# Residue replacements in a nanobody designed against 2-oxoacid:acceptor oxidoreductase

The target is a bacterial 2-oxoacid:acceptor oxidoreductase.

Target sequence, possibly a single domain: MSENESNLPEYFTDFNGKRKGKDEPVTVALWKDACKGCGMCVEMCPTNVWKMTETLVKWNGTMVTVDDPNNCTKCRLCEMHCPDFAIKIV

Starting nanobody, numbered sequentially along the chain: QVQLVESGGGLVQPGGSLRLSCAASRSISNDYYVGWYRQAPGKERESVASHFVTGYLYYADSVKGRFTISRDNAKNTVYLQMNSLKPEDTAVYYCTTYSTTYHEMSWGQGTQVTVSS

Modelled complex:
Amino acid sequence: MSENESNLPEYFTDFNGKRKGKDEPVTVALWKDACKGCGMCVEMCPTNVWKMTETLVKWNGTMVTVDDPNNCTKCRLCEMHCPDFAIKIV
Amino acid sequence: QVQLVESGGGLVQPGGSLRLSCAASRSISNDYYVGWYRQAPGKERESVASHFVTGYLYYADSVKGRFTISRDNAKNTVYLQMNSLKPEDTAVYYCTTYSTTYHEMSWGQGTQVTVSS
């Protein structure tokens, strides 16, 4: 019997990886529609999980995306500080 | 793992100042995240000020212009200078660090700050 891990609303996009330095799964989840592209998560992440990207579908023309979920160490600093509440680390 | 000991809390009148110190048990360098959080009775712990590994400084809106985080790597100590204190700043203040080497956050035991007439 396996357990399902569908704990997040479907509007999150999941980027699955392995927690850096700890051979265990990690999911970096982004609510793209909520993100206003402030870039704080890029500035805050000690292991470069996030990057800025350009988009024509946002009013200010920017948002973030996950560059490499395998860099994530599960510190949750990005989640704790995102003003748009667009980030979950699982 | 780094052990952290906060000091400098106490009772202060509104408008006063305090400087909190956080002594680390081993060398901390600029590749450590350092931060101050606080928790008032009946409220969730909130981030107050942080110095990120990238050099980015974060301050909560409620403390901007009044609080300053700094560190002295030679003394393995992180500071929080708190000016123009208000009763709503009353809380237990926690120091924290994060090491990219150990991938774990370390927390101090907390120090009480009480702003009251």
């Amino acid at each position: 019997m396996s357990e399902n891990e569908s704990n997040l609303p479907e509007y999150f996009t999941d980027f699955n990886g392995k927690r850096k330095g700890k051979d265990e799964p990690v999911t970096v989840a982004l609510w793209k529609d909520a993100c206003k592209g402030c870039g704080m998560c890029v500035e805050m992440c000690p292991t470069n999980v996030w990057k800025m990207t350009e988009t024509l579908v946002k009013w200010n023309g920017t948002m973030v995306t996950v560059d490499d979920p395998n860099n994530c160490t599960k510190c949750r600093l990005c989640e704790m500080h995102c003003p748009d509440f667009a980030i979950k680390i699982v | 793992q780094v052990q952290l000991v906060e000091s400098g809390g106490g009772l202060v009148q509104p408008g006063g100042s305090l400087r909190l110190s956080c002594a680390a048990s081993r060398s901390i360098s600029n590749d450590y995240y350092v931060g101050w959080y606080r928790q008032a009775p009946g409220k969730e712990r909130e981030s107050v000020a942080s110095h990120f590994v990238t050099g980015y400084l974060y301050y909560a809106d409620s403390v901007k212009g009044r609080f300053t985080i700094s560190r002295d790597n030679a003394k393995n100590t992180v500071y929080l200078q708190m000016n123009s204190l208000k009763p709503e700043d009353t809380a237990v203040y926690y120091c924290t660090t994060y090491s990219t080497t150990y991938h774990e956050m370390s927390w101090g035991q907390g120090t009480q700050v009480t702003v009251s007439s």

All structures are computed models, and all binding outcomes are predictions drawn from them rather than measurements.

## Mutant 1

Each mutant is built on and compared with the reference, the best design so far. The starting nanobody receives p.Phe52Arg + p.Tyr56Leu + p.Tyr58Leu + p.Thr100Ile. In its CDR2 loop, Phe52 contacts target Met44, Leu77 and His81, Tyr56 contacts target Glu43 and Met44, and Tyr58 contacts target Met40 and His81. In CDR3, Thr100 rests on target Pro46.

The predicted binding outcome is a large loss, and the reference stands. No reliable pose emerges. Removing three aromatic rings probably strips away much of the packing, although no single replacement can be blamed.

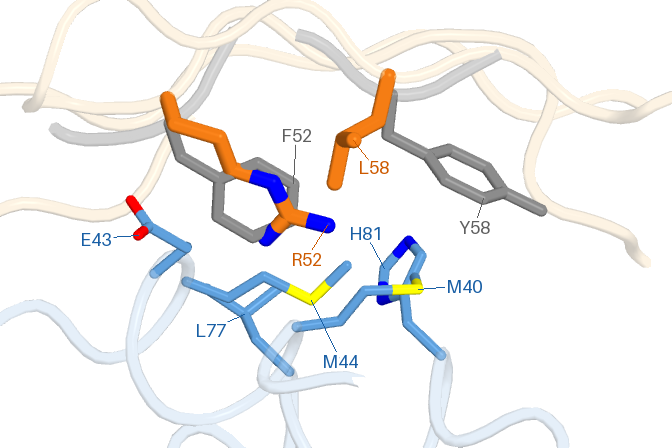
Replacements p.Phe52Arg + p.Tyr58Leu, overlaid on the reference pose, with old side chains gray, new ones orange, and target Met40, Glu43, Met44, Leu77 and His81 blue. Only one of the repeated predictions is pictured each time, with dashes for its possible hydrogen bonds; the text goes by what most predictions agree on, which may be fewer bonds.

## Mutant 2

The combination p.Tyr33Met + p.Tyr56Glu + p.His103Gln alters all three CDRs. Binder Tyr33 meets target Leu77, Tyr56 meets target Glu43 and Met44, and His103 meets target Thr73.

With these replacements, the complex is predicted to be weaker, and none is kept. The binder's placement is uncertain; repulsion between its Glu56 and target Glu43 is one possible contributor.

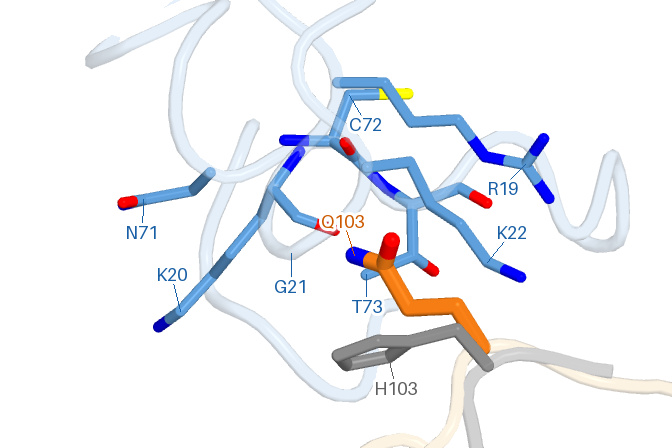
Replacement p.His103Gln, overlaid on the reference pose, near target Arg19, Lys20 and Thr73.

## Mutant 3

Replacement p.Tyr56Ser removes the CDR2 ring that lies against target Glu43 and Met44.

It lowers the binder's expected affinity and is dropped. No dependable pose is found, but serine is probably too short to cover the same surface.

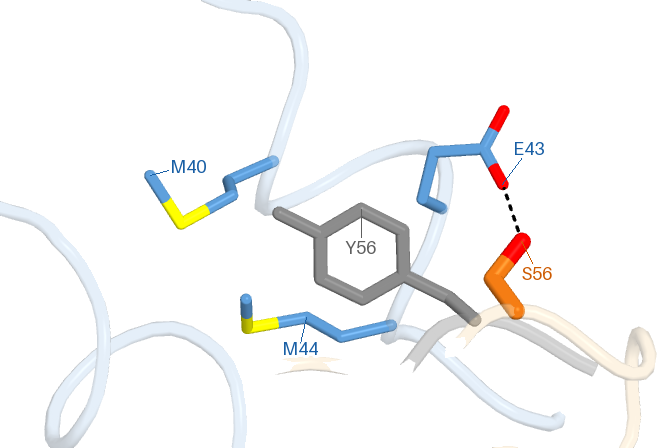
Replacement p.Tyr56Ser beside target Met40, Glu43 and Met44.

## Mutant 4

Made alone, p.Tyr58Leu substitutes a branched aliphatic side chain for the ring touching target Met40 and His81.

Its computed effect on binding is strongly unfavorable, so Tyr58 stays. New contacts cannot be assigned. Hydrophobicity alone seems insufficient here, perhaps because methionine and histidine both pair well with an aromatic face.

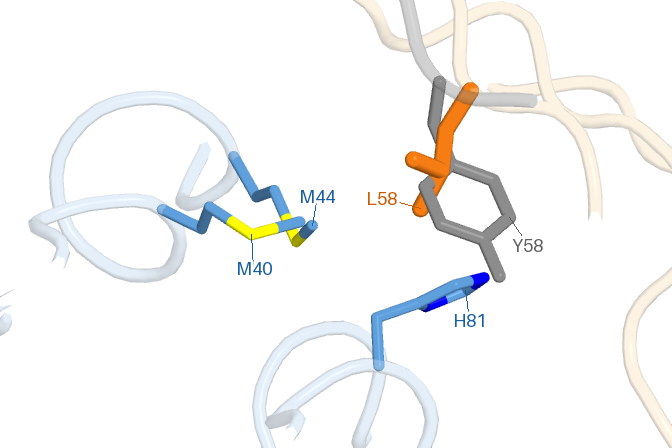
Replacement p.Tyr58Leu beside target Met40, Met44 and His81.

## Mutant 5

This mutant carries p.Ser50Ile + p.Tyr98Asn + p.Tyr102Glu. Binder Ser50 grazes target His81, while Tyr98 lies against target Pro46 and Cys75 and hydrogen-bonds to target Thr73. Binder Tyr102 has no consistent partner.

The modeled interaction is greatly weakened, and the reference is unchanged. The complex has no well-defined pose. Losing Tyr98, the most engaged of the three, is a plausible cause that this mutant does not isolate.

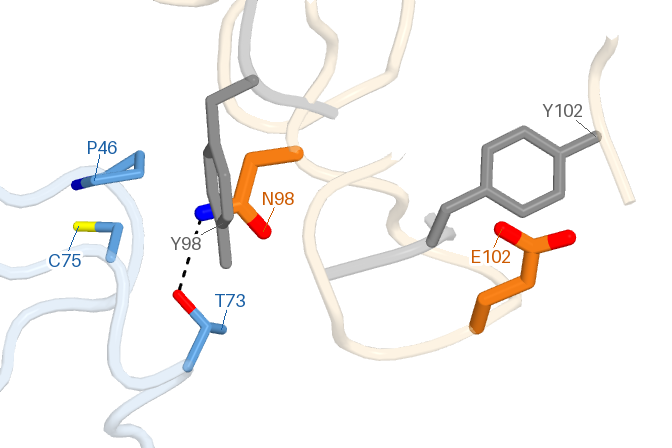
Replacements p.Tyr98Asn + p.Tyr102Glu with target Pro46, Thr73 and Cys75.

## Mutant 6

In CDR1, p.Tyr33Asn puts a small amide in place of the ring resting on target Leu77.

Against the reference, the predicted outcome is a large loss of binding, and Tyr33 is retained. The new geometry is unresolved, but a short polar side chain is likely a poor partner for leucine.

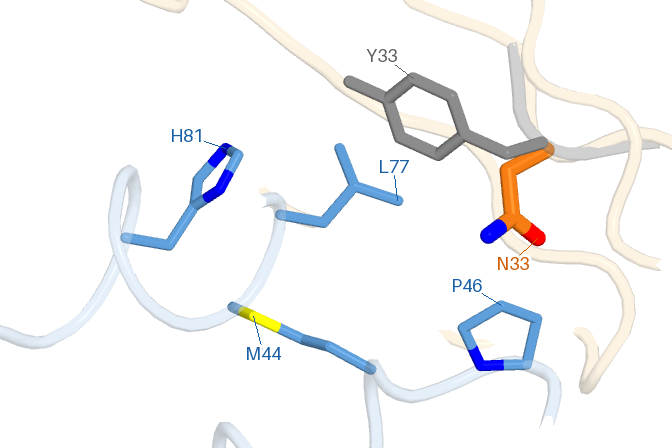
Replacement p.Tyr33Asn, overlaid on the reference pose, with target Met44, Pro46, Leu77 and His81.

## Mutant 7

Replacement p.Phe52Trp enlarges the CDR2 ring seated among target Met44, Leu77 and His81.

When it is introduced, the predicted complex is much weaker, and the mutant is set aside. The model gives no trustworthy placement. The indole may be too bulky for the space between these target residues.

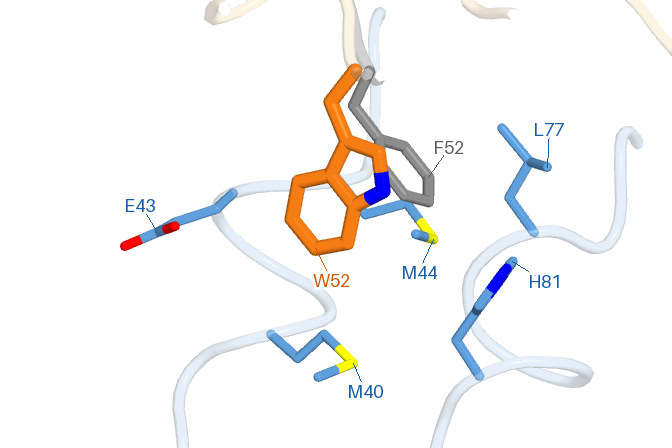
Replacement p.Phe52Trp among target Met44, Leu77 and His81.

## Mutant 8

Replacement p.Tyr56Trp enlarges the ring that covers target Glu43 and Met44.

It renders the binder less sticky toward the target in the prediction and is not adopted. With no settled pose, the cause is unclear, although aromatic character alone appears not to suffice.

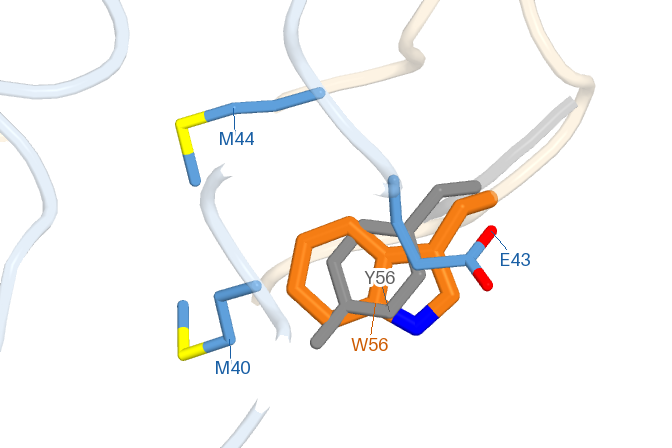
Replacement p.Tyr56Trp near target Met40, Glu43 and Met44.

## Mutant 9

With p.Phe52Met, a flexible thioether takes the place of the ring contacting target Met44, Leu77 and His81.

The predicted effect on binding is favorable, and this mutant becomes the reference. Of the three contacts, Met52 keeps only target Met44. Binder Tyr32, in CDR1, now also meets that methionine and hydrogen-bonds to the backbone of target Glu43 and Cys45. Meanwhile, binder Val53 leaves target Pro46, and binder Thr54 leaves target Glu43. The gain may therefore be indirect, with methionine allowing CDR1 to engage.

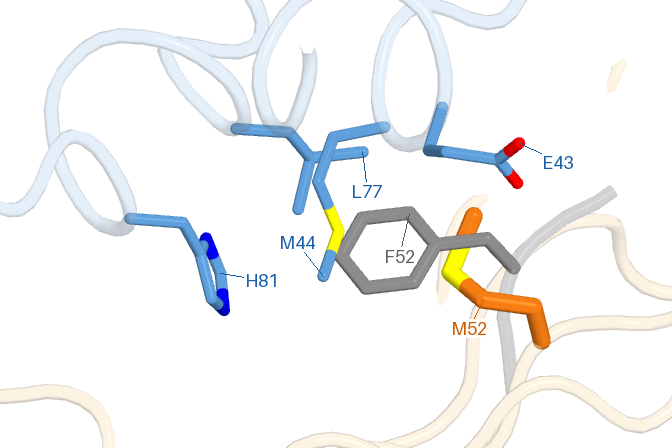
Replacement p.Phe52Met with target Glu43, Met44, Leu77 and His81.

## Mutant 10

Here the replacements are p.Tyr32Lys + p.Tyr56Arg + p.Tyr58Leu. Besides its backbone hydrogen bonds, binder Tyr32 lies along target Met44, Cys45 and Pro46. Binder Tyr56 now touches target Met40, and Tyr58 touches target Met40, Met44 and His81.

The computed interaction is weakened, and the reference holds. Lys32 retains only target Pro46, and Leu58 only target Met40. Arg56 forms a salt bridge with target Glu43, and binder Tyr33 gains target Met44. These additions apparently do not offset the lost rings and hydrogen bonds.

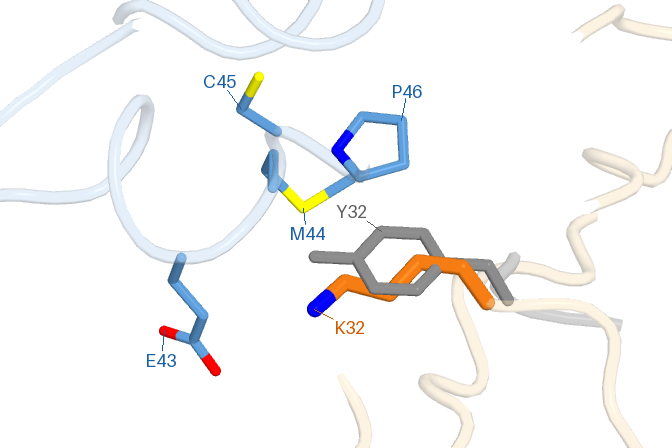
Replacement p.Tyr32Lys beside target Glu43, Met44, Cys45 and Pro46.

## Mutant 11

In p.Tyr32Phe + p.Tyr56Gly + p.Thr100Leu, binder Tyr32, hydrogen-bonded to target Glu43 and Cys45, loses its hydroxyl. Tyr56 gives up the side chain touching target Met40, and Thr100, now without a stable contact, grows larger.

The predicted binding outcome is a gain, and all three replacements enter the reference. Phe32 still lies along target Met44, Cys45 and Pro46, Gly56 makes no lasting contact, and Leu100 brushes target Pro46. Binder Tyr33 gains target Met44. The hydrogen bonds seem dispensable when nonpolar packing remains, but credit cannot be assigned individually.

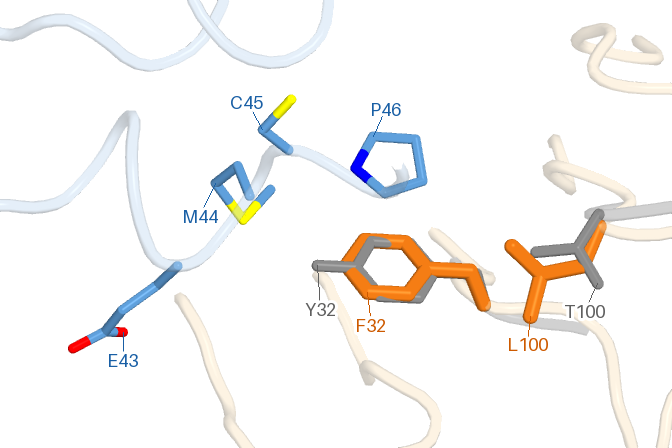
Replacements p.Tyr32Phe + p.Thr100Leu with target Glu43, Met44, Cys45 and Pro46.

## Mutant 12

Replacement p.His103Gly deletes the CDR3 side chain that leans on target Thr73.

The resulting complex is expected to be weaker, so the reference is unchanged. Gly103 only skims target Arg19, which probably does not repay the lost packing.

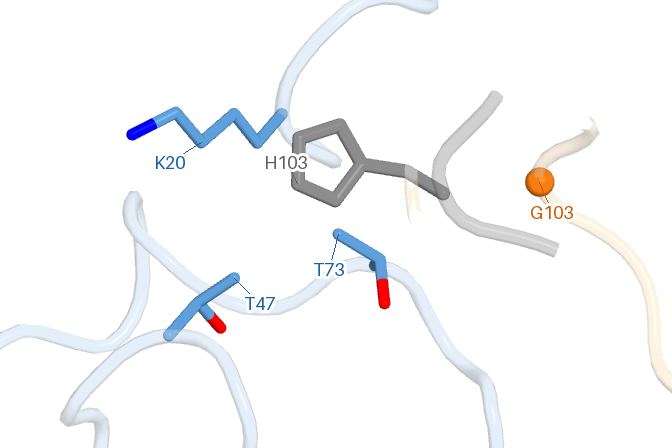
Replacement p.His103Gly near target Lys20, Thr47 and Thr73.

## Mutant 13

This mutant combines p.Met52Phe + p.Val53Ile + p.Gly56Leu + p.His103Gly. Binder Met52 touches target Met44 and His103 touches target Thr73, whereas binder Val53 and Gly56 lack steady partners.

The set raises the predicted affinity and becomes the reference. The pose shifts: Phe52 again meets target Met44, Leu77 and His81, Ile53 reaches target Pro46, and Leu56 covers target Glu43 and Met44. The Gly103 backbone hydrogen-bonds to target Arg19. Binder Thr54 settles against target Glu43 and Met44 and regains its backbone hydrogen bond, while binder Phe32 loses its three contacts.

Since p.His103Gly alone is unfavorable and p.Met52Phe reverses an earlier gain, their value probably depends on neighboring residues and the pose.

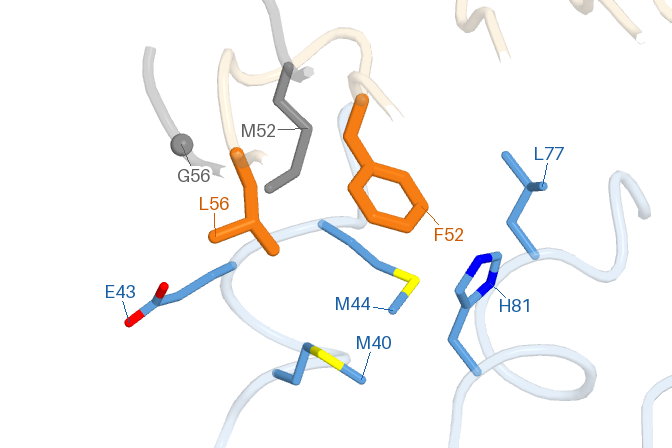
Replacements p.Met52Phe + p.Gly56Leu with target Glu43, Met44, Leu77 and His81.

## Mutant 14

The replacements are p.Tyr33Arg + p.Thr54Asp + p.Leu56Gly + p.Gly103Asn. Binder Tyr33 contacts target Leu77, and Leu56 contacts target Glu43 and Met44. Binder Thr54 hydrogen-bonds to target Glu43, and Gly103 to target Arg19.

The modeled effect on binding is strongly unfavorable, and none is carried forward. No convincing pose results. Possible causes include a positive charge beside target Leu77 and a carboxylate beside target Glu43.

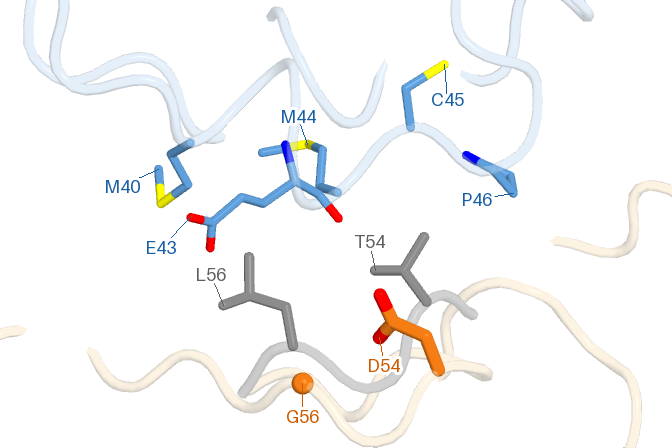
Replacements p.Thr54Asp + p.Leu56Gly, overlaid on the reference pose, near target Glu43, Met44 and Pro46.

## Mutant 15

On its own, p.Tyr98Asn shortens the CDR3 residue that hydrogen-bonds to target Thr73 and rests on target Cys75.

The predicted interaction is greatly weakened, so Tyr98 stays. Asn98 makes only glancing contact with target Cys75 and Leu77. Binder Phe32 re-engages, but Phe52 loses target His81, Ile53 loses target Pro46, and Thr54 loses its hydrogen bond. The tyrosine may thus help hold CDR2 in position as well as supplying its own contacts.

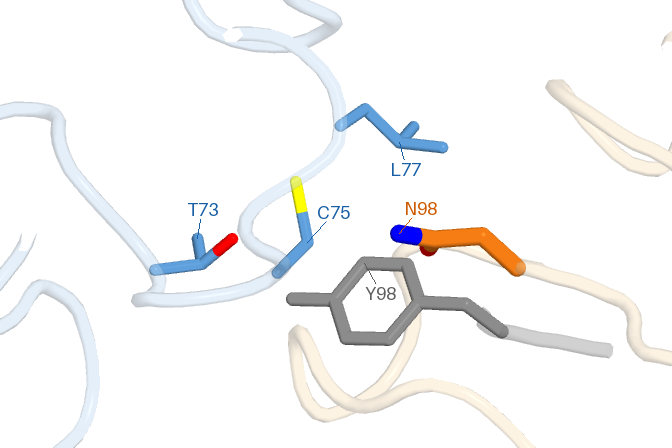
Replacement p.Tyr98Asn beside target Thr73, Cys75 and Leu77.

## Mutant 16

Replacement p.Thr54Ile removes the hydroxyl of a CDR2 residue that hydrogen-bonds to the target Glu43 backbone and fits against target Glu43, Met44 and Pro46.

The computed outcome is a large loss of binding, and Thr54 is retained. Ile54 touches only target Glu43, with no hydrogen bond. Binder Phe32 re-engages, while binder Ile53, Leu56 and Leu100 lose target Pro46, Glu43 and Thr47, respectively. The missing bond, the added bulk or both may unseat the loop.

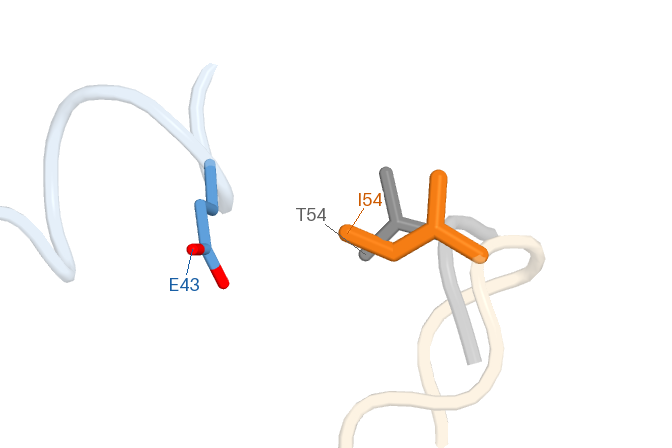
Replacement p.Thr54Ile beside target Glu43, with the reference binder overlaid on the new pose.

## Mutant 17

Replacement p.Leu56Thr puts a smaller, polar residue where leucine covers target Glu43 and Met44.

The complex is predicted to be weaker, and Leu56 stays. Thr56 exchanges that packing for a hydrogen bond to the target Glu43 backbone, suggesting that nonpolar coverage is worth more here.

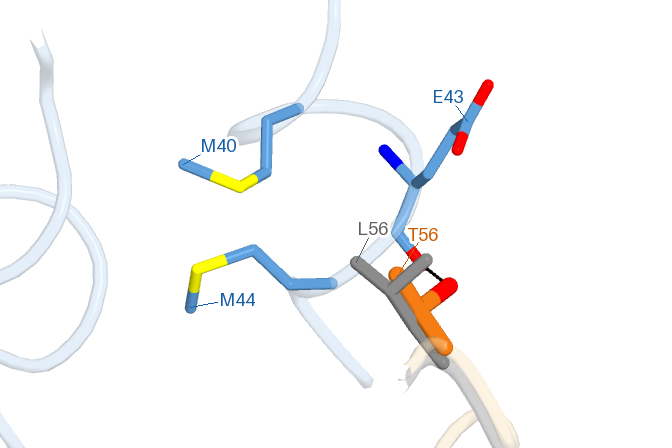
Replacement p.Leu56Thr near target Met40, Glu43 and Met44.

## Mutant 18

The set p.Ser50His + p.Thr54Arg + p.Leu56Gln lies within CDR2. Binder Ser50 hydrogen-bonds to target His81, and Thr54 to target Glu43, while Leu56 covers target Glu43 and Met44.

These replacements sharply lower the expected affinity, and the reference stands. The binder cannot be placed reliably. Larger residues may crowd both hydrogen-bonding sites, although their effects cannot be separated.

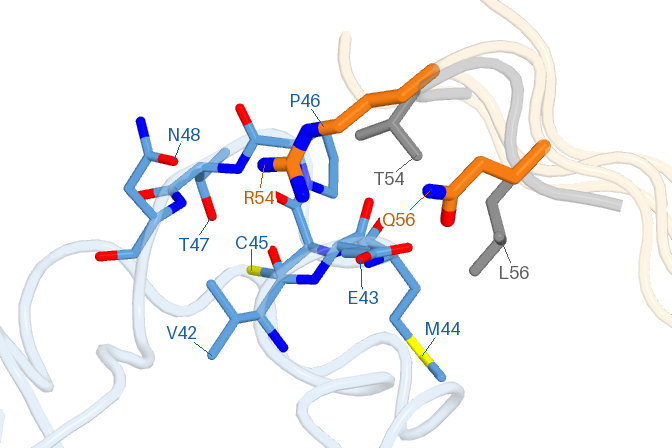
Replacements p.Thr54Arg + p.Leu56Gln, overlaid on the reference pose, along target Val42 to Asn48.

## Best design and what the predictions favor

Mutant 13 is the best design overall, differing from the start by p.Tyr32Phe + p.Val53Ile + p.Tyr56Leu + p.Thr100Leu + p.His103Gly. Its predicted binding is far better than that of the starting nanobody, and its interface is modeled with moderate confidence.

Final sequence: QVQLVESGGGLVQPGGSLRLSCAASRSISNDFYVGWYRQAPGKERESVASHFITGLLYYADSVKGRFTISRDNAKNTVYLQMNSLKPEDTAVYYCTTYSLTYGEMSWGQGTQVTVSS

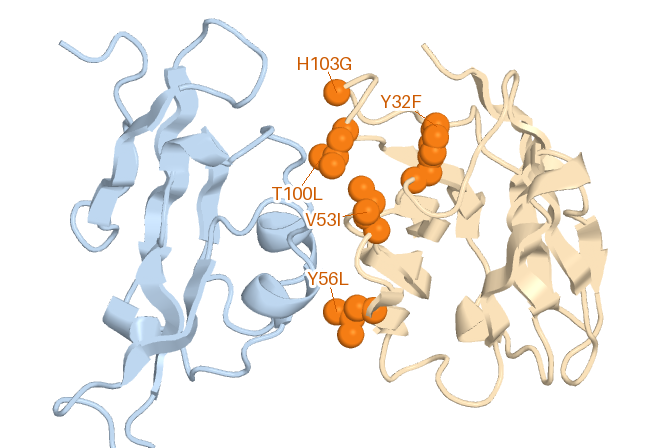
The final complex, with the target pale blue, the binder pale orange, and side chains that differ from the start as orange spheres.

The predictions favor a binder that covers target Met44, Pro46, Leu77 and His81 with closely fitting, largely nonpolar side chains. Single replacements most strongly support binder Tyr33 against target Leu77, Tyr58 against target His81, and Tyr98 at target Thr73 and Cys75. In the final pose, they also support a small hydrogen-bonding residue, binder Thr54, at the target Glu43 backbone. Binder position 52 accepts phenylalanine or methionine, depending on context, and position 56 favors leucine over threonine.

Binder Ile53 and Leu100 on target Pro46, and Gly103 at target Arg19, are supported only in combinations, as is binder Phe32, which ends without a steady contact. Binder Ser47 and Ser50 hydrogen-bond to target His81, Tyr37 meets target Met80, and Met105 meets target Leu77, but none is tested alone.

The predictions disfavor shrinking the three key tyrosines, placing tryptophan at binder position 52 or 56, and enlarging Thr54. Every mutant that adds a charged residue fares worse, although always alongside other changes. Here, a new hydrogen bond or salt bridge is not expected to make up for packing sacrificed to obtain it.